A binder for this site on the phosphopantetheine-binding protein from Methylotenera faced a mixed chemical problem. Exposed leucine and phenylalanine side chains lay among acidic groups and lysines, so covering the hydrophobic surface also meant accommodating the charges beside it.

Target sequence: MTINEKKIPSVEEVSNALAKMIADKMEIDITTVLPESNLQELGLDSLDTFDIIFSAEDYFKIKVPNDQVKITTLQDVAVLVHQLILSQKS

Starting binder, an 84-residue minibinder: SSELRREIIEILREIRRIVANNPLDPRVVRLVRRLGSWVEEVLEKSEPDYEEVQDALDRLRFLKKIIYEKAEKEIEEKKKKKKN

The binder met the target with its second and third helices. Each trial made one mutation in the parent sequence, the best binder up to that point. All structures and binding outcomes described here were computed, not measured.

## Trial 1: p.Arg34Tyr

Arg34, in binder helix 2, formed a salt bridge with target Asp51, packed against Phe54 and hydrogen-bonded to Ser55. Predicted affinity for the p.Arg34Tyr variant went down, and the parent stood. No reliable pose emerged, but tyrosine presumably could not replace the charge pairing.

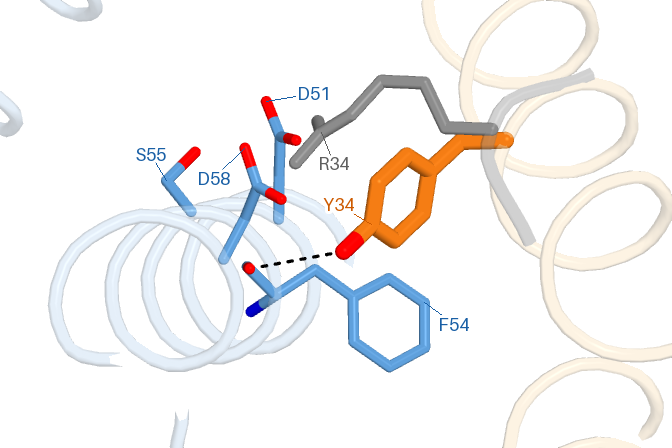
Mutation p.Arg34Tyr beside target Asp51, Phe54 and Ser55, with the old side chain gray, the new one orange and target residues blue. In every panel, a dashed line is a polar contact in that particular model; the text goes by what most predictions agree on, which may be fewer bonds.

## Trial 2: p.Leu35Met

Leu35, also in helix 2, rested against target Phe50 and Phe54. The p.Leu35Met form was predicted to perform on a par with the parent, which was retained. Methionine touched the same rings, suggesting that a flexible nonpolar chain served equally well.

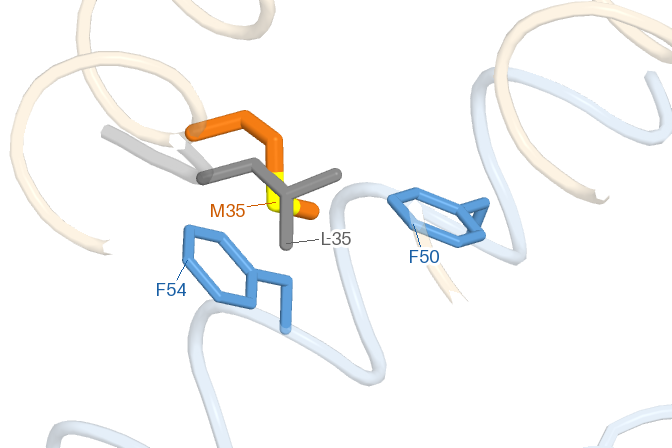
Mutation p.Leu35Met with target Phe50 and Phe54.

## Trial 3: p.Leu35Ile

Leu35, between the same target phenylalanines, was next exchanged for its isomer. In the model, p.Leu35Ile made the binder bind no differently, so leucine stayed. Isoleucine preserved those contacts; the position of the branch apparently mattered little.

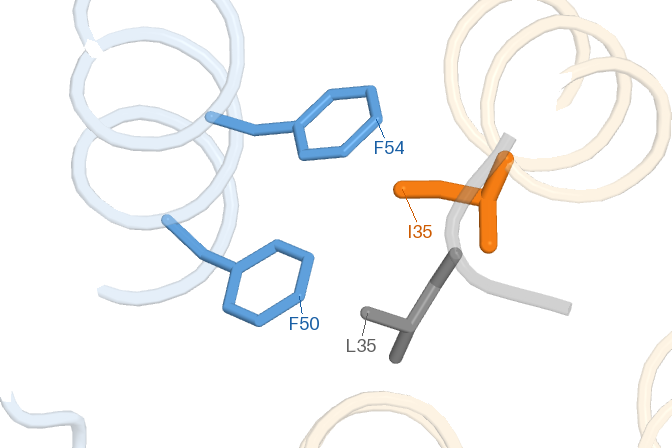
Mutation p.Leu35Ile with target Phe50 and Phe54.

## Trial 4: p.Leu31Phe

Leu31, in helix 2, lay against target Leu47, Phe50 and Asp51. Predicted affinity for the p.Leu31Phe variant went up, and it became the parent sequence. Phenylalanine kept these neighbors and reached target Phe54, probably covering the hydrophobic patch more fully. Binder Arg59 also came near the similarly charged target Lys63.

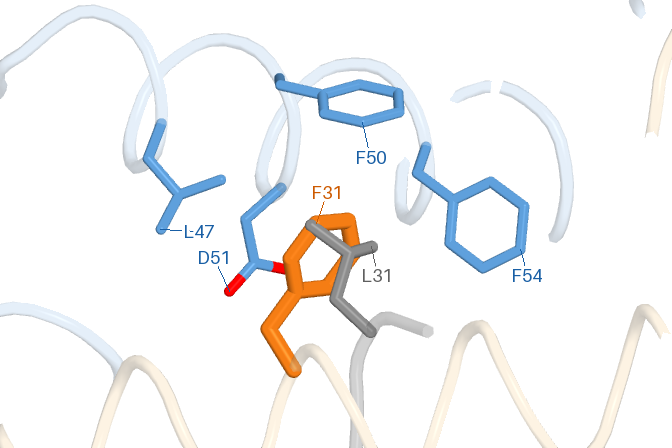
Mutation p.Leu31Phe with target Leu47, Phe50, Asp51 and Phe54.

## Trial 5: p.Arg59His

Besides lying near target Lys63, Arg59 in helix 3 touched Phe50 and paired with Glu57. The p.Arg59His form was predicted to perform far worse than the parent and was discarded. Its pose was uncertain. Histidine, shorter and mostly neutral, probably could not sustain the salt bridge.

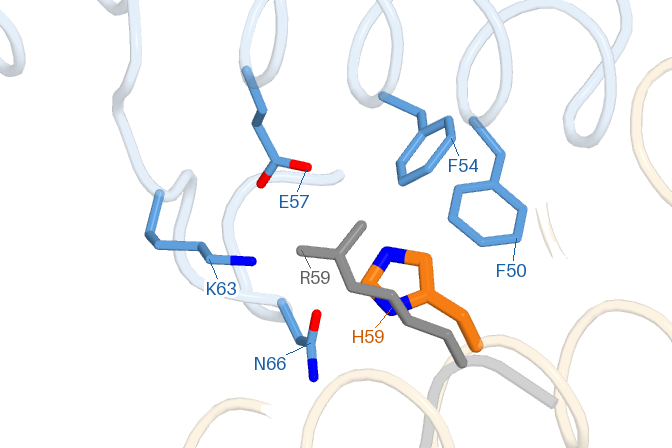
Mutation p.Arg59His laid onto the parent's pose, with target Phe50, Glu57 and Lys63.

## Trial 6: p.Arg34Asp

This mutation reversed the charge of Arg34, which contacted target Asp51, Phe54 and Ser55. By prediction, p.Arg34Asp made the binder bind far worse, and arginine remained. The complex could not be modelled with confidence. Repulsion from Asp51 would explain why aspartate cost more than neutral tyrosine.

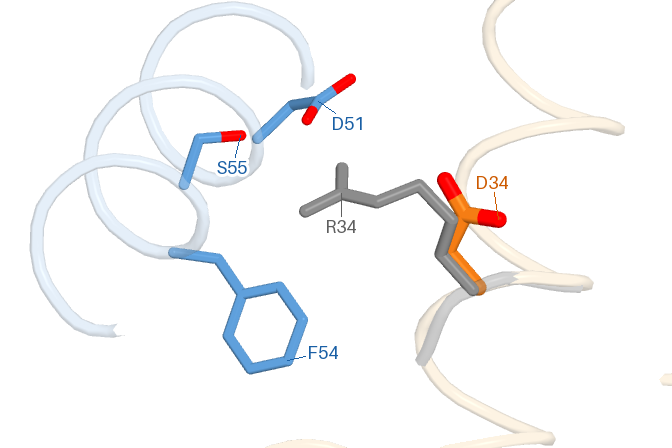
Mutation p.Arg34Asp laid onto the parent's pose, with target Asp51, Phe54 and Ser55.

## Trial 7: p.Ile66Leu

Ile66, in helix 3, touched only target Leu47. Predicted affinity for the p.Ile66Leu variant rose, and the mutation joined Phe31 in the parent sequence. Leucine additionally reached target Ser46 and Phe50, so branching farther from the backbone seemed to suit this surface. Binder Arg27 also settled against target Met26 and Lys25, despite sharing the lysine's charge.

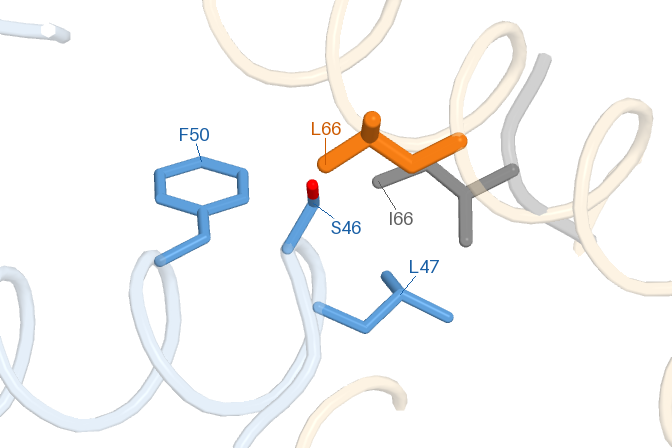
Mutation p.Ile66Leu with target Ser46, Leu47 and Phe50.

## Trial 8: p.Phe31Leu

Phe31, now contacting target Phe50, Asp51 and Phe54, was returned to leucine. The p.Phe31Leu form was predicted to perform worse than the parent, so phenylalanine stayed. Leucine fell short of Phe54. Although other contacts shifted too, this reversal supported the inference that the ring's reach was useful.

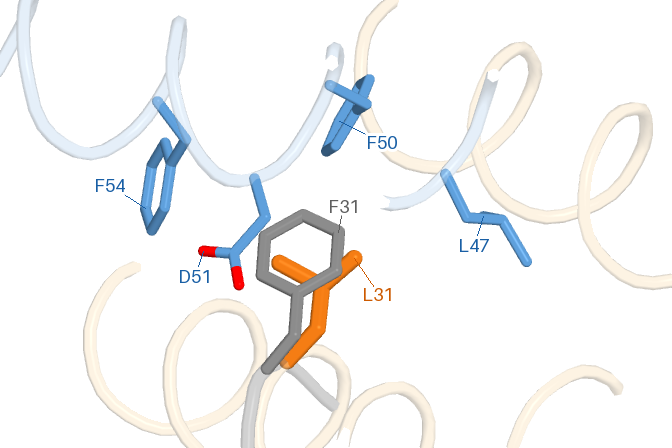
Mutation p.Phe31Leu with target Leu47, Phe50, Asp51 and Phe54.

## Trial 9: p.Asp55Lys

Binder Asp55, in helix 3, formed a salt bridge with Lys63 in a target loop. In the model, p.Asp55Lys made the binder bind far worse, and it was rejected. The new lysine paired with target Glu57 instead, which apparently did not compensate for losing the original bridge.

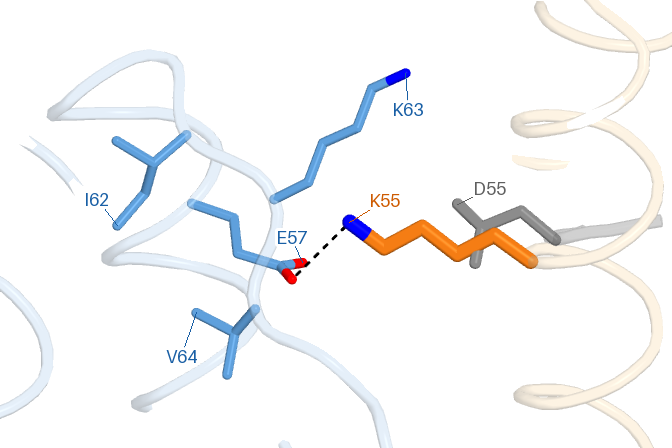
Mutation p.Asp55Lys with target Glu57 and Lys63.

## Trial 10: p.Leu35Arg

Arginine replaced Leu35 against target Phe50 and Phe54. Predicted affinity for the p.Leu35Arg variant fell sharply, leaving the parent unchanged. No dependable pose was found. A likely cause was the cost of stripping water from a charged group on a nonpolar surface.

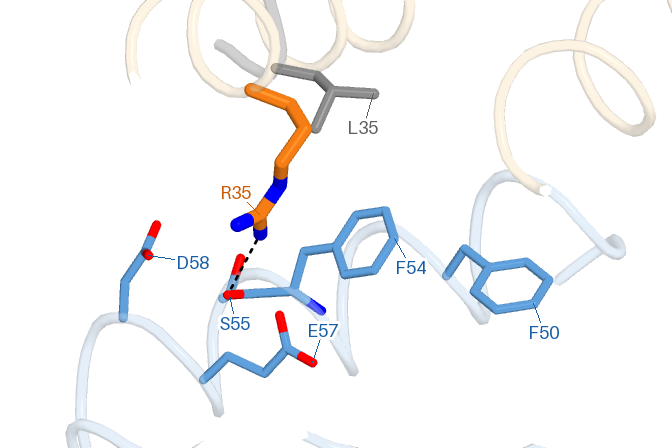
Mutation p.Leu35Arg with target Phe50, Phe54 and Glu57.

## Trial 11: p.Leu66Met

Binder Leu66 spanned target Ser46, Leu47 and Phe50. The p.Leu66Met form was predicted to perform worse than the parent and was set aside. Methionine retained only Leu47, and binder Arg27 traded its packing against target Lys25 and Met26 for a hydrogen bond to the Lys25 backbone. Shape, as well as hydrophobicity, appeared to matter here.

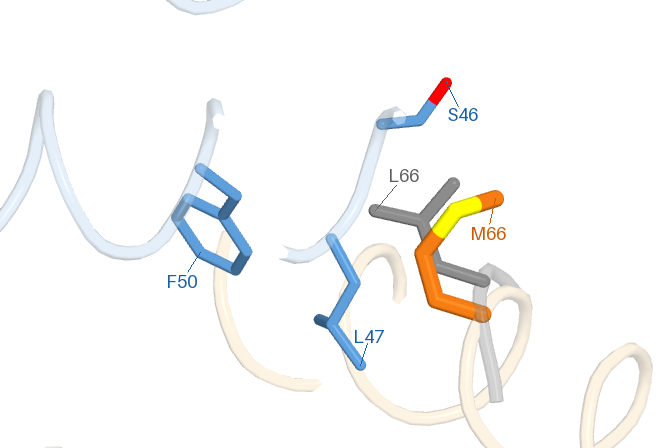
Mutation p.Leu66Met with target Ser46, Leu47 and Phe50.

## Trial 12: p.Asp55Glu

Binder Asp55, the partner of target Lys63, was lengthened by one methylene group. By prediction, p.Asp55Glu made the binder bind far worse, so aspartate was kept. Glutamate preserved the bridge but approached target Glu57, while binder Arg27 lost its packing. The position seemed to need an acid short enough to avoid that repulsion.

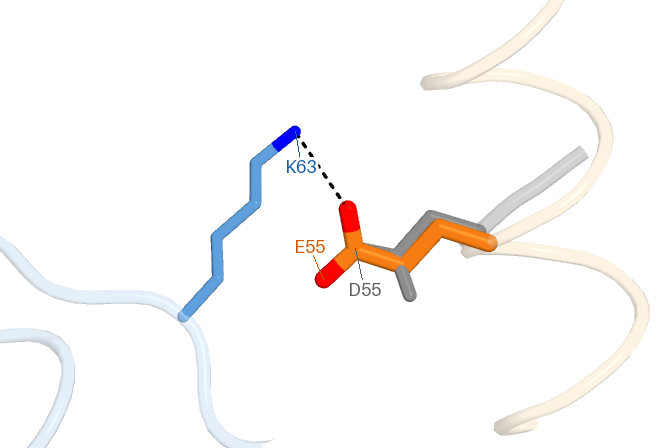
Mutation p.Asp55Glu with target Lys63.

## Trial 13: p.Trp38Val

Trp38, in helix 2, leaned on target Phe54. Predicted affinity for the p.Trp38Val variant dropped steeply, and tryptophan was retained. Valine still touched Phe54 but presumably covered much less of it. Binder Arg27 also lost its salt bridge to target Asp48, hinting at a wider shift.

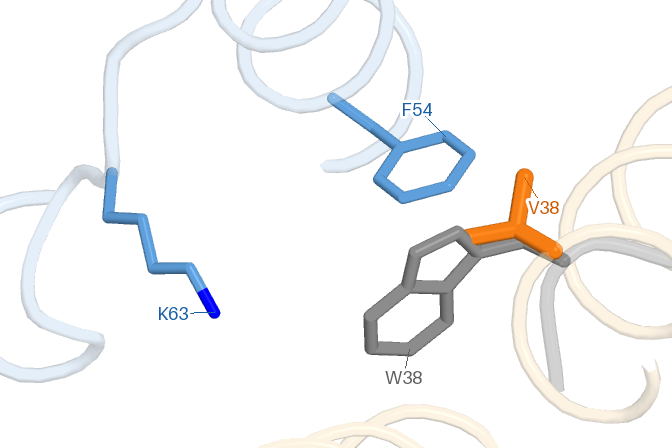
Mutation p.Trp38Val with target Phe54 and Lys63.

## Trial 14: p.Leu66Ala

Binder Leu66, lying against target Ser46, Leu47 and Phe50, was trimmed to a methyl group. The p.Leu66Ala form was predicted to perform worse than the parent and was dropped. Alanine touched only Leu47, and the bridge from binder Arg27 to target Asp48 disappeared. Like isoleucine and methionine, it missed Ser46 and Phe50, the probable source of leucine's advantage.

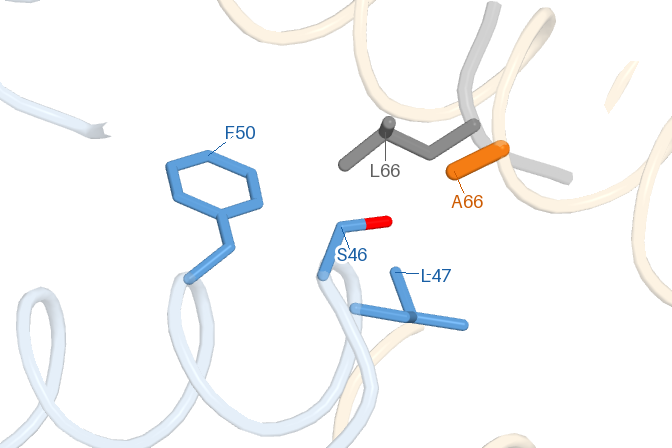
Mutation p.Leu66Ala with target Ser46, Leu47 and Phe50.

## Trial 15: p.Leu35Lys

Lysine took the place of Leu35 beside target Phe50 and Phe54. In the model, p.Leu35Lys made the binder bind far worse, and the parent stood. As with arginine, the pose was unreliable, again suggesting that this patch could not accommodate a buried positive charge.

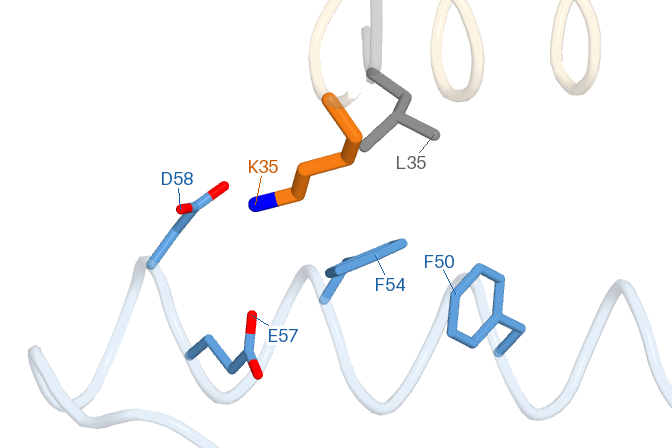
Mutation p.Leu35Lys with target Phe50, Phe54 and Glu57.

## Trial 16: p.Lys70Asn

Lys70, in helix 3, paired with target Asp45 and lay along Leu47. Predicted affinity for the p.Lys70Asn variant fell greatly, so lysine remained. No convincing pose resulted. Asparagine lacked both the charge and the long hydrocarbon stem, and either loss may have been responsible.

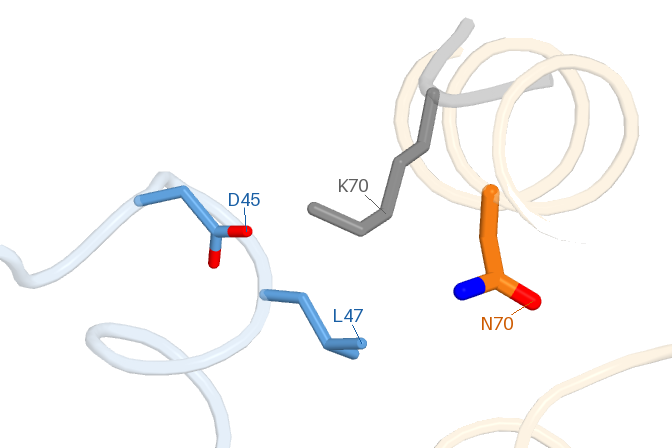
Mutation p.Lys70Asn with target Asp45 and Leu47.

## Trial 17: p.Leu35Tyr

An aromatic side chain was substituted for Leu35 against target Phe50 and Phe54. The p.Leu35Tyr form was predicted to perform far worse than the parent and was not adopted. Tyrosine touched the same rings, so its own contacts did not explain the result. Its bulk or hydroxyl may have disturbed the fit, since binder Arg27 lost its packing against target Lys25 and Met26.

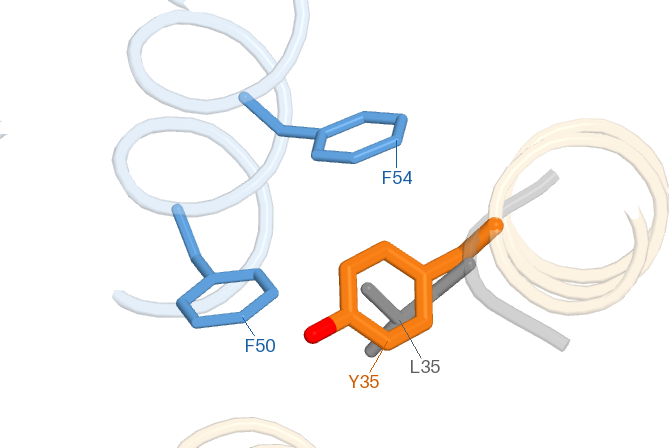
Mutation p.Leu35Tyr with target Phe50 and Phe54.

## Trial 18: p.Arg59Lys

Binder Arg59 touched target Phe50 and paired with Glu57, close to the positive Lys63. By prediction, p.Arg59Lys made the binder bind better, and it was carried forward. Lysine kept the bridge and the Phe50 contact, added Phe54 and no longer crowded Lys63. Unlike histidine, it offered both reach and charge, and its smaller tip probably fitted better than arginine's.

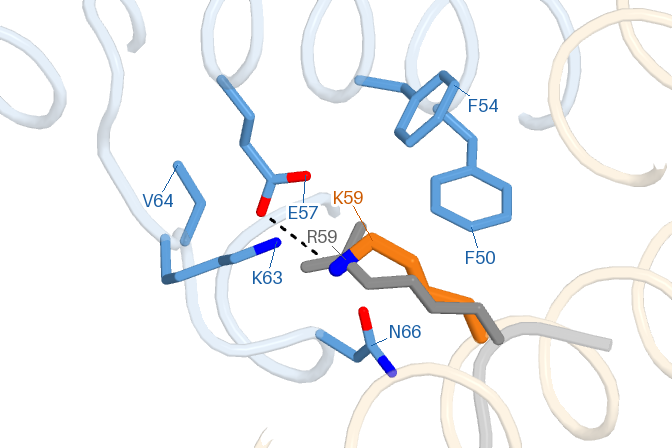
Mutation p.Arg59Lys with target Phe50, Phe54, Glu57 and Lys63.

## The resulting binder

The best design combined p.Leu31Phe, p.Ile66Leu and p.Arg59Lys. It had a confidently modelled interface and was predicted to bind far better than the starting binder.

Final sequence: SSELRREIIEILREIRRIVANNPLDPRVVRFVRRLGSWVEEVLEKSEPDYEEVQDALDKLRFLKKLIYEKAEKEIEEKKKKKKN

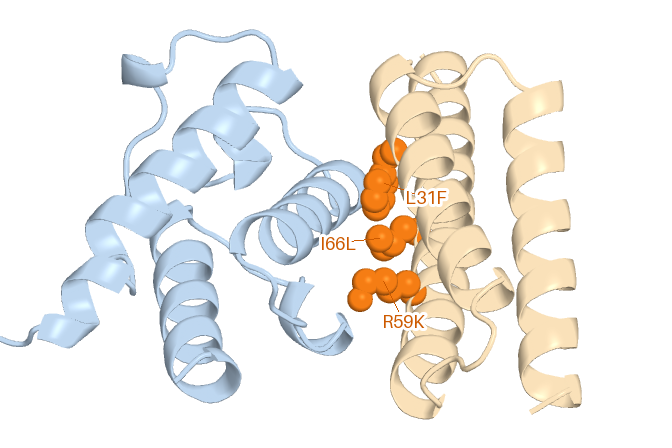
The whole final complex, with the target pale blue, the binder pale orange and side chains that differ from the start as orange spheres.

The predictions favored close nonpolar coverage of target Leu47, Phe50 and Phe54. On the binder, this meant phenylalanine at 31, tryptophan at 38, leucine at 66 and a medium-sized nonpolar residue (leucine, isoleucine or methionine) at 35. Binder Val28, Phe62, Leu63 and Ile67 completed the patch but were not varied.

Around this core, the predictions favored complementary charges of suitable length: binder Arg34 facing target Asp51, Asp55 facing Lys63, Lys59 facing Glu57 and Lys70 facing Asp45. Binder Arg27 paired with target Asp48 but was never itself mutated. The changes to avoid, by prediction, were a positive charge or tyrosine at 35, smaller side chains at 31, 38 or 66, a longer acid at 55, and removal or reversal of the charge at 34, 55, 59 or 70.